The target is a cobalt transporter from Lachnospiraceae, or possibly one domain of it.

Target sequence: MHLVHDENGNLIVHGDHNHEDHHDHTHHHEPKDENLAVLTYMLQHNEHHATELVQMAEKLEKEGFSDTAAEIREGVENFHKANAHLKKALEALNK

Starting nanobody, numbered sequentially along the chain: EVQLQASGGGLVQPGGSLRLSCAASGITVSSVWMSWYRQAPGKQREVVATIFRDGVAVYQDSVEGRFTISRDMAKNTVYLQMNSLKPEDTAVYFCNADDLNRGGLSYWGQGTQVTVSS

This is the structural model for those sequences.
Amino acid sequence: MHLVHDENGNLIVHGDHNHEDHHDHTHHHEPKDENLAVLTYMLQHNEHHATELVQMAEKLEKEGFSDTAAEIREGVENFHKANAHLKKALEALNK
Amino acid sequence: EVQLQASGGGLVQPGGSLRLSCAASGITVSSVWMSWYRQAPGKQREVVATIFRDGVAVYQDSVEGRFTISRDMAKNTVYLQMNSLKPEDTAVYFCNADDLNRGGLSYWGQGTQVTVSS
């Protein structure tokens, strides 16, 4: 999933070629509402990746790669810190 | 309806400890981001600690090592253990839930006052 602009500069979410069948919800939204939706989606997506990394760190720990797992856990903390900043941005934009 | 009820504030001497509780209803605390915020007089509300859905916590630099956010799934409650309290920790503390599945809406509890003074 990646972000693109259409010919009018409107932001759309472009994940694959199947987006044509989704009901075009963006045609009824203000530009601020579109930015809120995209930012919310990105936060959810990033949290999902952090969860996958936690699972990988747990697996590596059990396999005896404790130093590797520790580095991944540090990465997960940084992901969460970044997402907390994006949450602040979302809150400010929603005002 | 989501409701968050924060409690456990009080007056404590510098170096003391307090434990704040946030009882939640209408949501499951593990299904959302749970945070503690604080607001001192004349200052903007600031995030102190957040526990994410995977159980990982992050902290504001000024409280890291002194404060611990945790949750009790059976009681659907989030805690903030505050140790080594300093006068600059004096503030109203608020419990917050962010439900990203509901358009990123935040839910807030009533504040509980923490005062650190000799």
């Amino acid at each position: 999933m990646h972000l693109v602009h259409d010919e009018n500069g409107n932001l759309i979410v472009h994940g694959d070629h199947n987006h044509e069948d989704h009901h075009d919800h963006t045609h009824h939204h203000e530009p601020k509402d579109e930015n809120l939706a995209v930012l919310t989606y990105m936060l959810q997506h990033n949290e999902h990746h952090a969860t996958e990394l936690v699972q990988m760190a747990e697996k590596l720990e059990k396999e005896g790669f404790s130093d590797t797992a520790a580095e991944i856990r540090e990465g997960v903390e940084n992901f969460h810190k970044a997402n907390a900043h994006l949450k602040k941005a979302l809150e400010a934009l929603n005002k | 309806e989501v409701q968050l009820q924060a409690s456990g504030g009080g007056l404590v001497q510098p170096g003391g400890s307090l434990r704040l509780s946030c009882a939640a209803s209408g949501i499951t605390v593990s299904s959302v981001w749970m945070s503690w915020y604080r607001q001192a007089p004349g200052k903007q509300r600031e995030v102190v600690a957040t526990i994410f859905r995977d159980g990982v916590a992050v902290y504001q630099d000024s409280v890291e090592g002194r404060f611990t956010i945790s949750r009790d799934m059976a009681k659907n409650t989030v805690y903030l253990q505050m140790n080594s309290l300093k006068p600059e920790d004096t503030a109203v503390y608020f419990c917050n839930a962010d439900d990203l599945n509901r358009g990123g809406l935040s839910y807030w509890g009533q504040g509980t006052q923490v005062t650190v003074s000799s």

All structures and binding outcomes here come from computer predictions, and none was measured.

The first mutant, D98E in CDR3, was a predicted loss. The binder's D98 had formed a salt bridge with the target's K87 while sitting near the like charge of E91. Glutamate kept the charge and added length, but the mutant could not be placed reliably on the target, leaving the cause unclear.

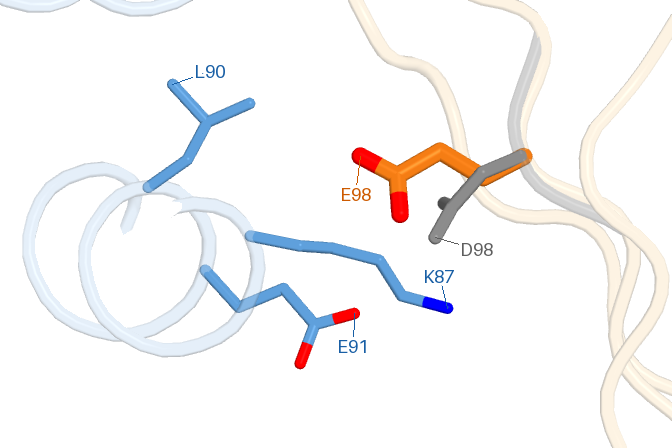
D98E overlaid on the parent's pose, with the old side chain gray, the new one orange and target residues K87, L90 and E91 blue. Each close-up shows one of several predicted models, with close polar atoms joined by dashes; only those that persist from model to model count as bonds in the text.

R53F/D54E, in CDR2, brought a large predicted gain. R53 had held the target's E47 through a salt bridge and a backbone hydrogen bond, whereas F53 packed against it. D54 had hydrogen-bonded to the target's H80. The longer E54 kept that bond, added one to T51 and packed against A50, V54 and H80, despite lying near the negative E47. Elsewhere, the binder's W33 picked up target L43, and its Y37 bonded to E91. The extra reach plausibly helped, though the two mutations share the credit. This mutant became the parent.

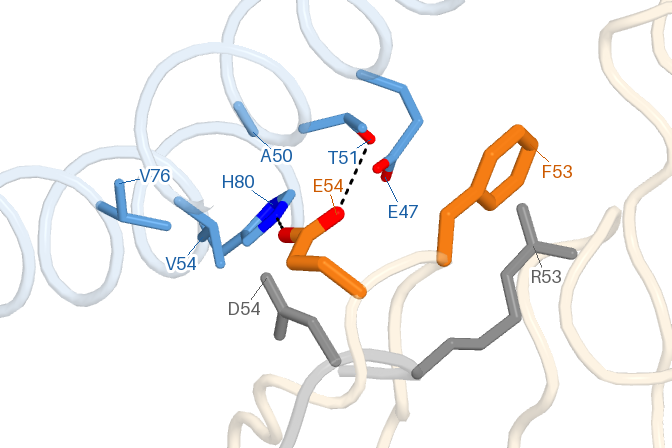
R53F/D54E beside target residues E47, A50, T51, V54 and H80.

With F52Q, also in CDR2, came a large predicted loss. The phenylalanine had rested against the target's H80, and with glutamine there was no dependable model of the complex. A flexible, polar side chain may be a poor substitute for a flat ring against histidine.

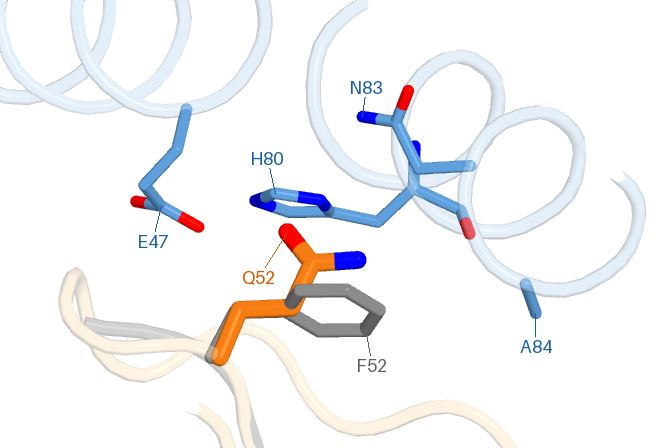
F52Q overlaid on the parent's pose, near target residues E47, H80, N83 and A84.

S35D/E54D produced a large predicted loss. S35, in CDR1, had only grazed the target's K87, while E54 had bonded to T51 and H80. The mutant's position on the target was uncertain, so the effects of adding one acid and shortening another could not be separated.

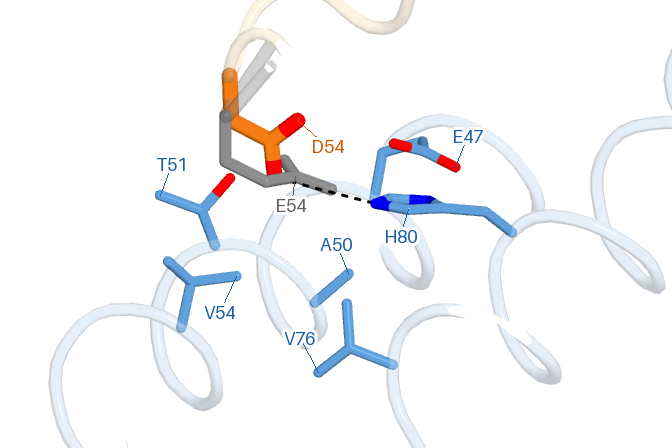
E54D from the S35D/E54D mutant, with target residues E47, T51, V54 and H80.

For E54D/N101S, the predicted loss was large. D54 still bonded to the target's H80 but lost the bond to T51 and the packing on A50. In CDR3, N101 had hydrogen-bonded to the target's Q44, which the smaller serine merely brushed. The binder's Y37 also lost its bonds to K87 and E91. Both new side chains seemed too short for their partners, and either could have been responsible.

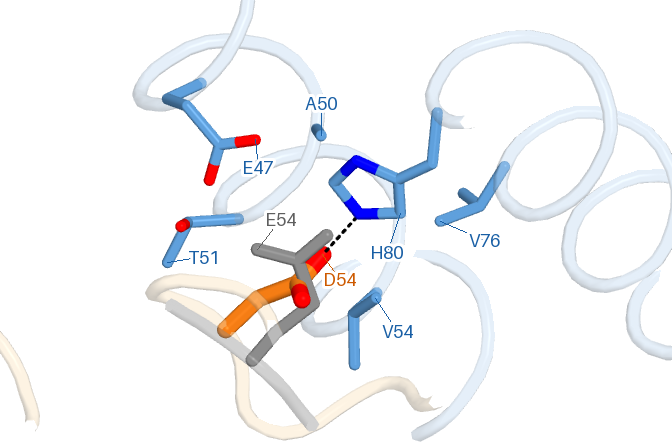
E54D from the E54D/N101S mutant, with target residues A50, T51, V54 and H80.

Enlarging two CDR2 rings with F52Y/F53W led to a predicted loss. Y52 kept the target's H80 and added E47, while W53 spread from E47 to Q44 and H48. However, the binder's Y37 lost its bonds to K87 and E91, and its V58 left H80. The bulkier loop may have gained local contact by unsettling the rest of the interface.

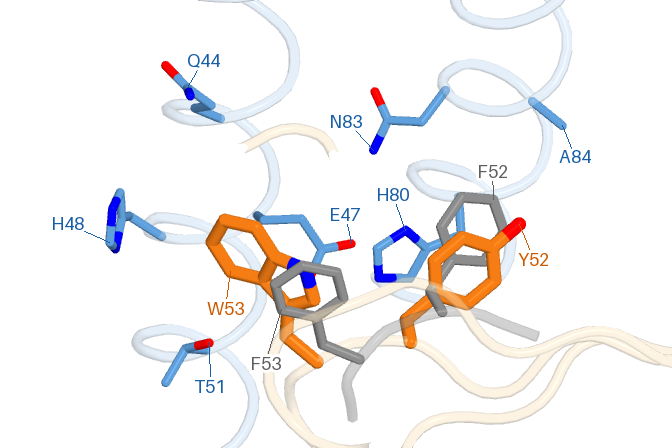
F52Y/F53W near target residues Q44, E47, H48 and H80.

D98F gave a predicted gain. It gave up the salt bridge to the target's K87, but also removed a negative charge from beside E91, and the new ring packed against K87 and L90. Lysine has a long hydrocarbon stem, which together with a leucine can make a good seat for an aromatic ring. D98F was carried forward in the new parent.

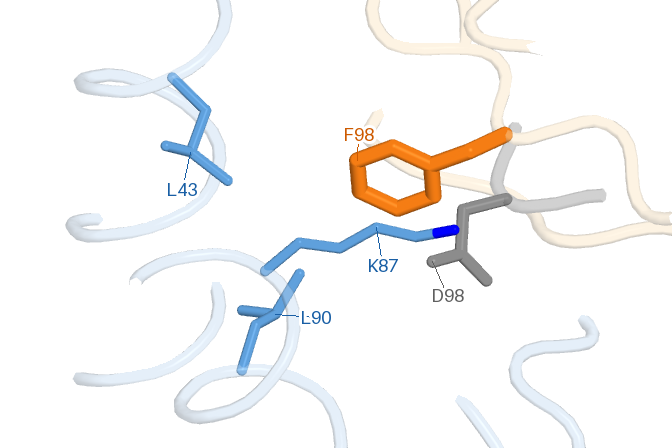
D98F beside target residues L43, K87 and L90.

Next, E54L caused a large predicted loss. The parent's glutamate had hydrogen-bonded to the target's H80 and to T51, including its backbone. Leucine's side chain can make none of these bonds, which may be why the mutant found no convincing placement.

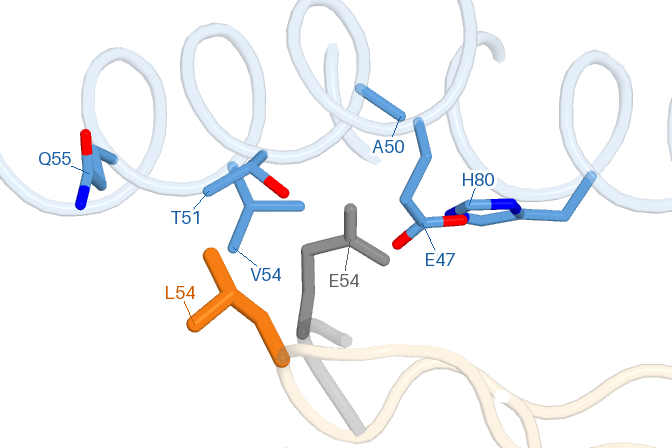
E54L among target residues E47, A50, T51, V54 and H80.

V56L, in CDR2, registered as a predicted loss. Valine had packed on the target's H80, and leucine kept that contact while reaching V76. The binder's E64 also moved away from the like charge of target E77. Both changes look harmless or helpful, so the contacts did not explain the result.

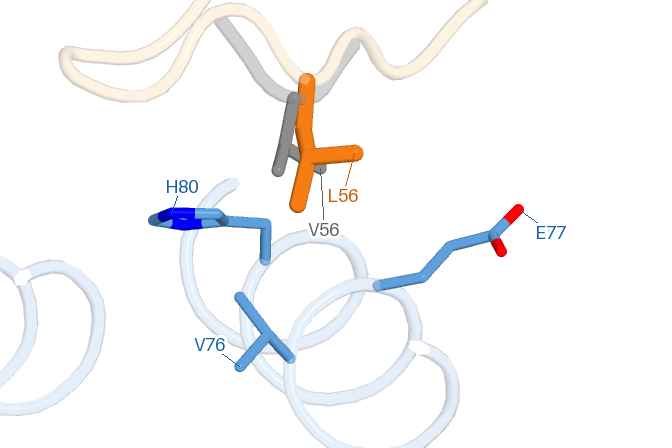
V56L beside target residues V76, E77 and H80.

The pair E54F/L105F showed a large predicted loss. It removed the glutamate that bonded to the target's T51 and H80, along with a CDR3 leucine that lay against the target's N10. No trustworthy complex emerged, consistent with a need for hydrogen bonding at binder position 54, though this pair alone could not establish that.

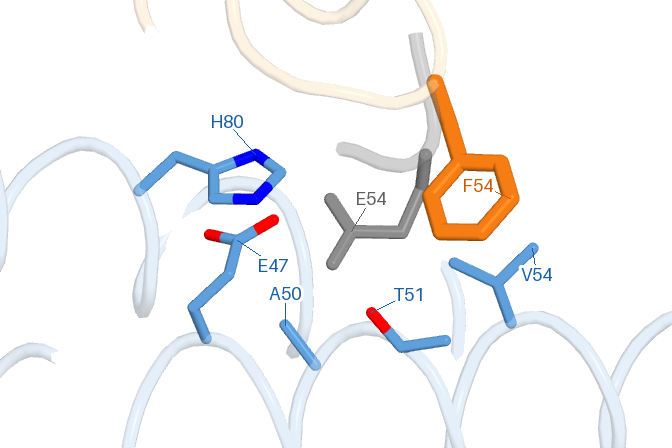
E54F from the E54F/L105F mutant, with target residues E47, T51, V54 and H80.

On its own, L105F left predicted binding about unchanged. The leucine's contact with the target's N10 disappeared, and phenylalanine found no consistent partner. The target's Q44 traded a hydrogen bond with the binder's N101 for one with the backbone of L100. This tolerance pointed to E54F as the likely cause of the preceding loss. The parent kept L105.

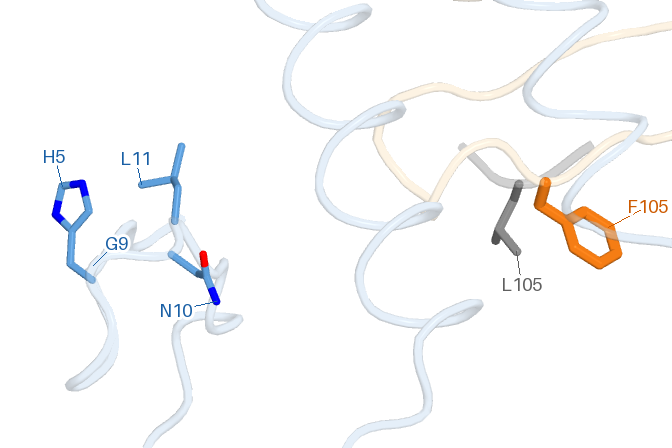
L105F near target residues H5, G9, N10 and L11.

F98W yielded a predicted gain. Phenylalanine had covered the target's K87 and L90, and tryptophan kept both while extending to T40 and L43. The binder's Y37 and N96 lost their hydrogen bonds to K87, but the broader, largely nonpolar packing apparently outweighed them. This mutant took over as the parent.

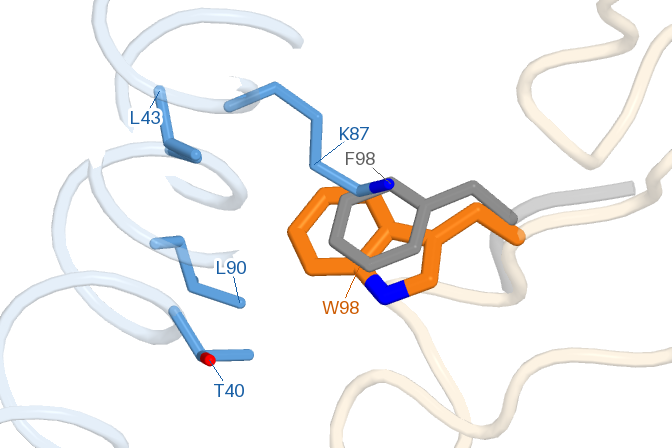
F98W against target residues T40, L43, K87 and L90.

Tried alone, F52Y was a predicted loss. Tyrosine packed on the target's H80 as phenylalanine had, and its hydroxyl gained no hydrogen bond to the target. The binder's Y37 switched from E91 to K87, and its W33 lost L43, although V56 reached V76. The extra hydroxyl may have nudged the nanobody into a poorer fit.

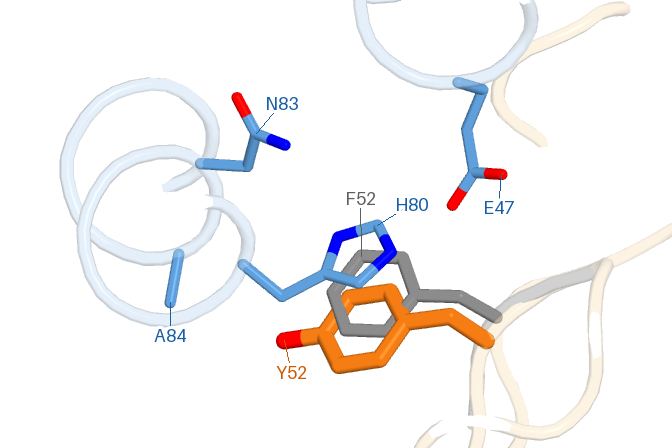
F52Y near target residues E47, H80, N83 and A84.

A large predicted loss followed F52S/E54R. Serine removed the ring that lay on the target's H80, and arginine put a long, positive side chain where glutamate had bonded to T51 and H80. The complex could not be modelled with confidence, and either mutation might account for that.

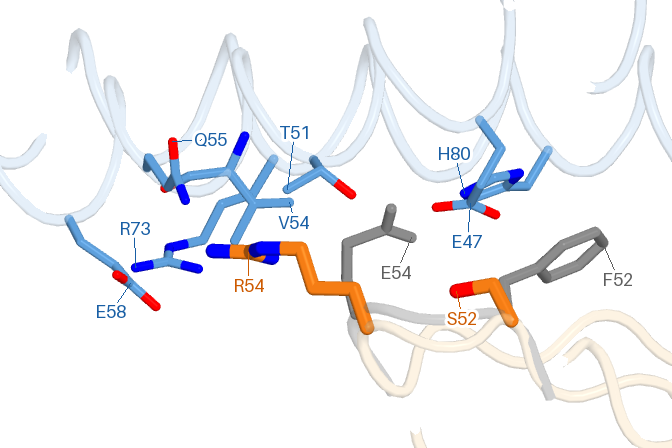
F52S/E54R overlaid on the parent's pose, near target residues E47, T51, V54 and H80.

E54P/G103E resulted in a large predicted loss. Proline removed the hydrogen-bonding side chain at binder position 54 and would constrain the CDR2 backbone, while glutamate added bulk and charge to a CDR3 glycine that had scarcely met the target's T40. With no reliable structure, their contributions remained unresolved.

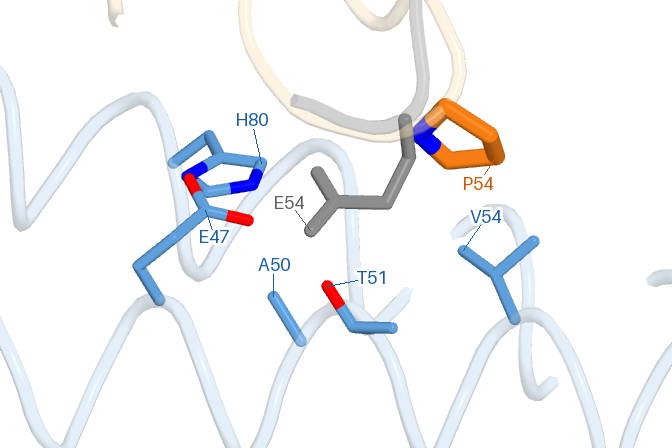
E54P from the E54P/G103E mutant, overlaid on the parent's pose near target residues E47, T51, V54 and H80.

F52L came out as a large predicted loss. Leucine preserved the hydrophobic character of the ring that had packed on the target's H80, yet the mutant settled into no credible arrangement. Together with the glutamine and tyrosine results, this suggested that the position needs phenylalanine's particular size and flat shape.

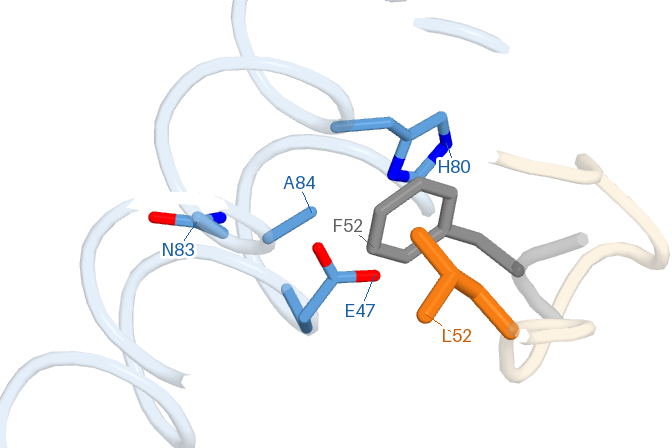
F52L near target residues E47, H80, N83 and A84.

The best design overall carried R53F/D54E/D98W. It was a large predicted gain over the starting nanobody, with a confidently modelled interface.

Final sequence: EVQLQASGGGLVQPGGSLRLSCAASGITVSSVWMSWYRQAPGKQREVVATIFFEGVAVYQDSVEGRFTISRDMAKNTVYLQMNSLKPEDTAVYFCNAWDLNRGGLSYWGQGTQVTVSS

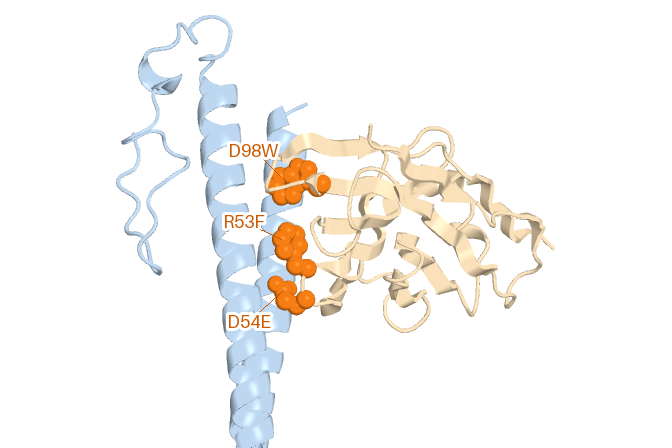
The final complex, with the target pale blue, the binder pale orange and the side chains changed by R53F/D54E/D98W as orange spheres.

For this target, the predictions favor a binder that grips two neighboring areas of its helical surface. Around the target's T51 and H80, they favor glutamate at binder position 54, long enough to hydrogen-bond to both, and phenylalanine at 52 to lie against H80. Valine did better than leucine at 56, and F53 fits against the target's E47, though its benefit was never isolated. At the patch formed by the target's T40, L43, K87 and L90, they favor a large aromatic at binder position 98, with tryptophan ahead of phenylalanine and both ahead of an acid.

Supporting contacts in the final model come from the binder's W33, which packs on L43, N83 and K87 and bonds to E47, from Y37 bonding to E91, and from L100 and N101 at Q44. Binder position 105 appears less important. The predictions argue against replacing F52 or E54, since every mutant that did so lost ground, and against adding bulk to this CDR2 simply to touch more of the target.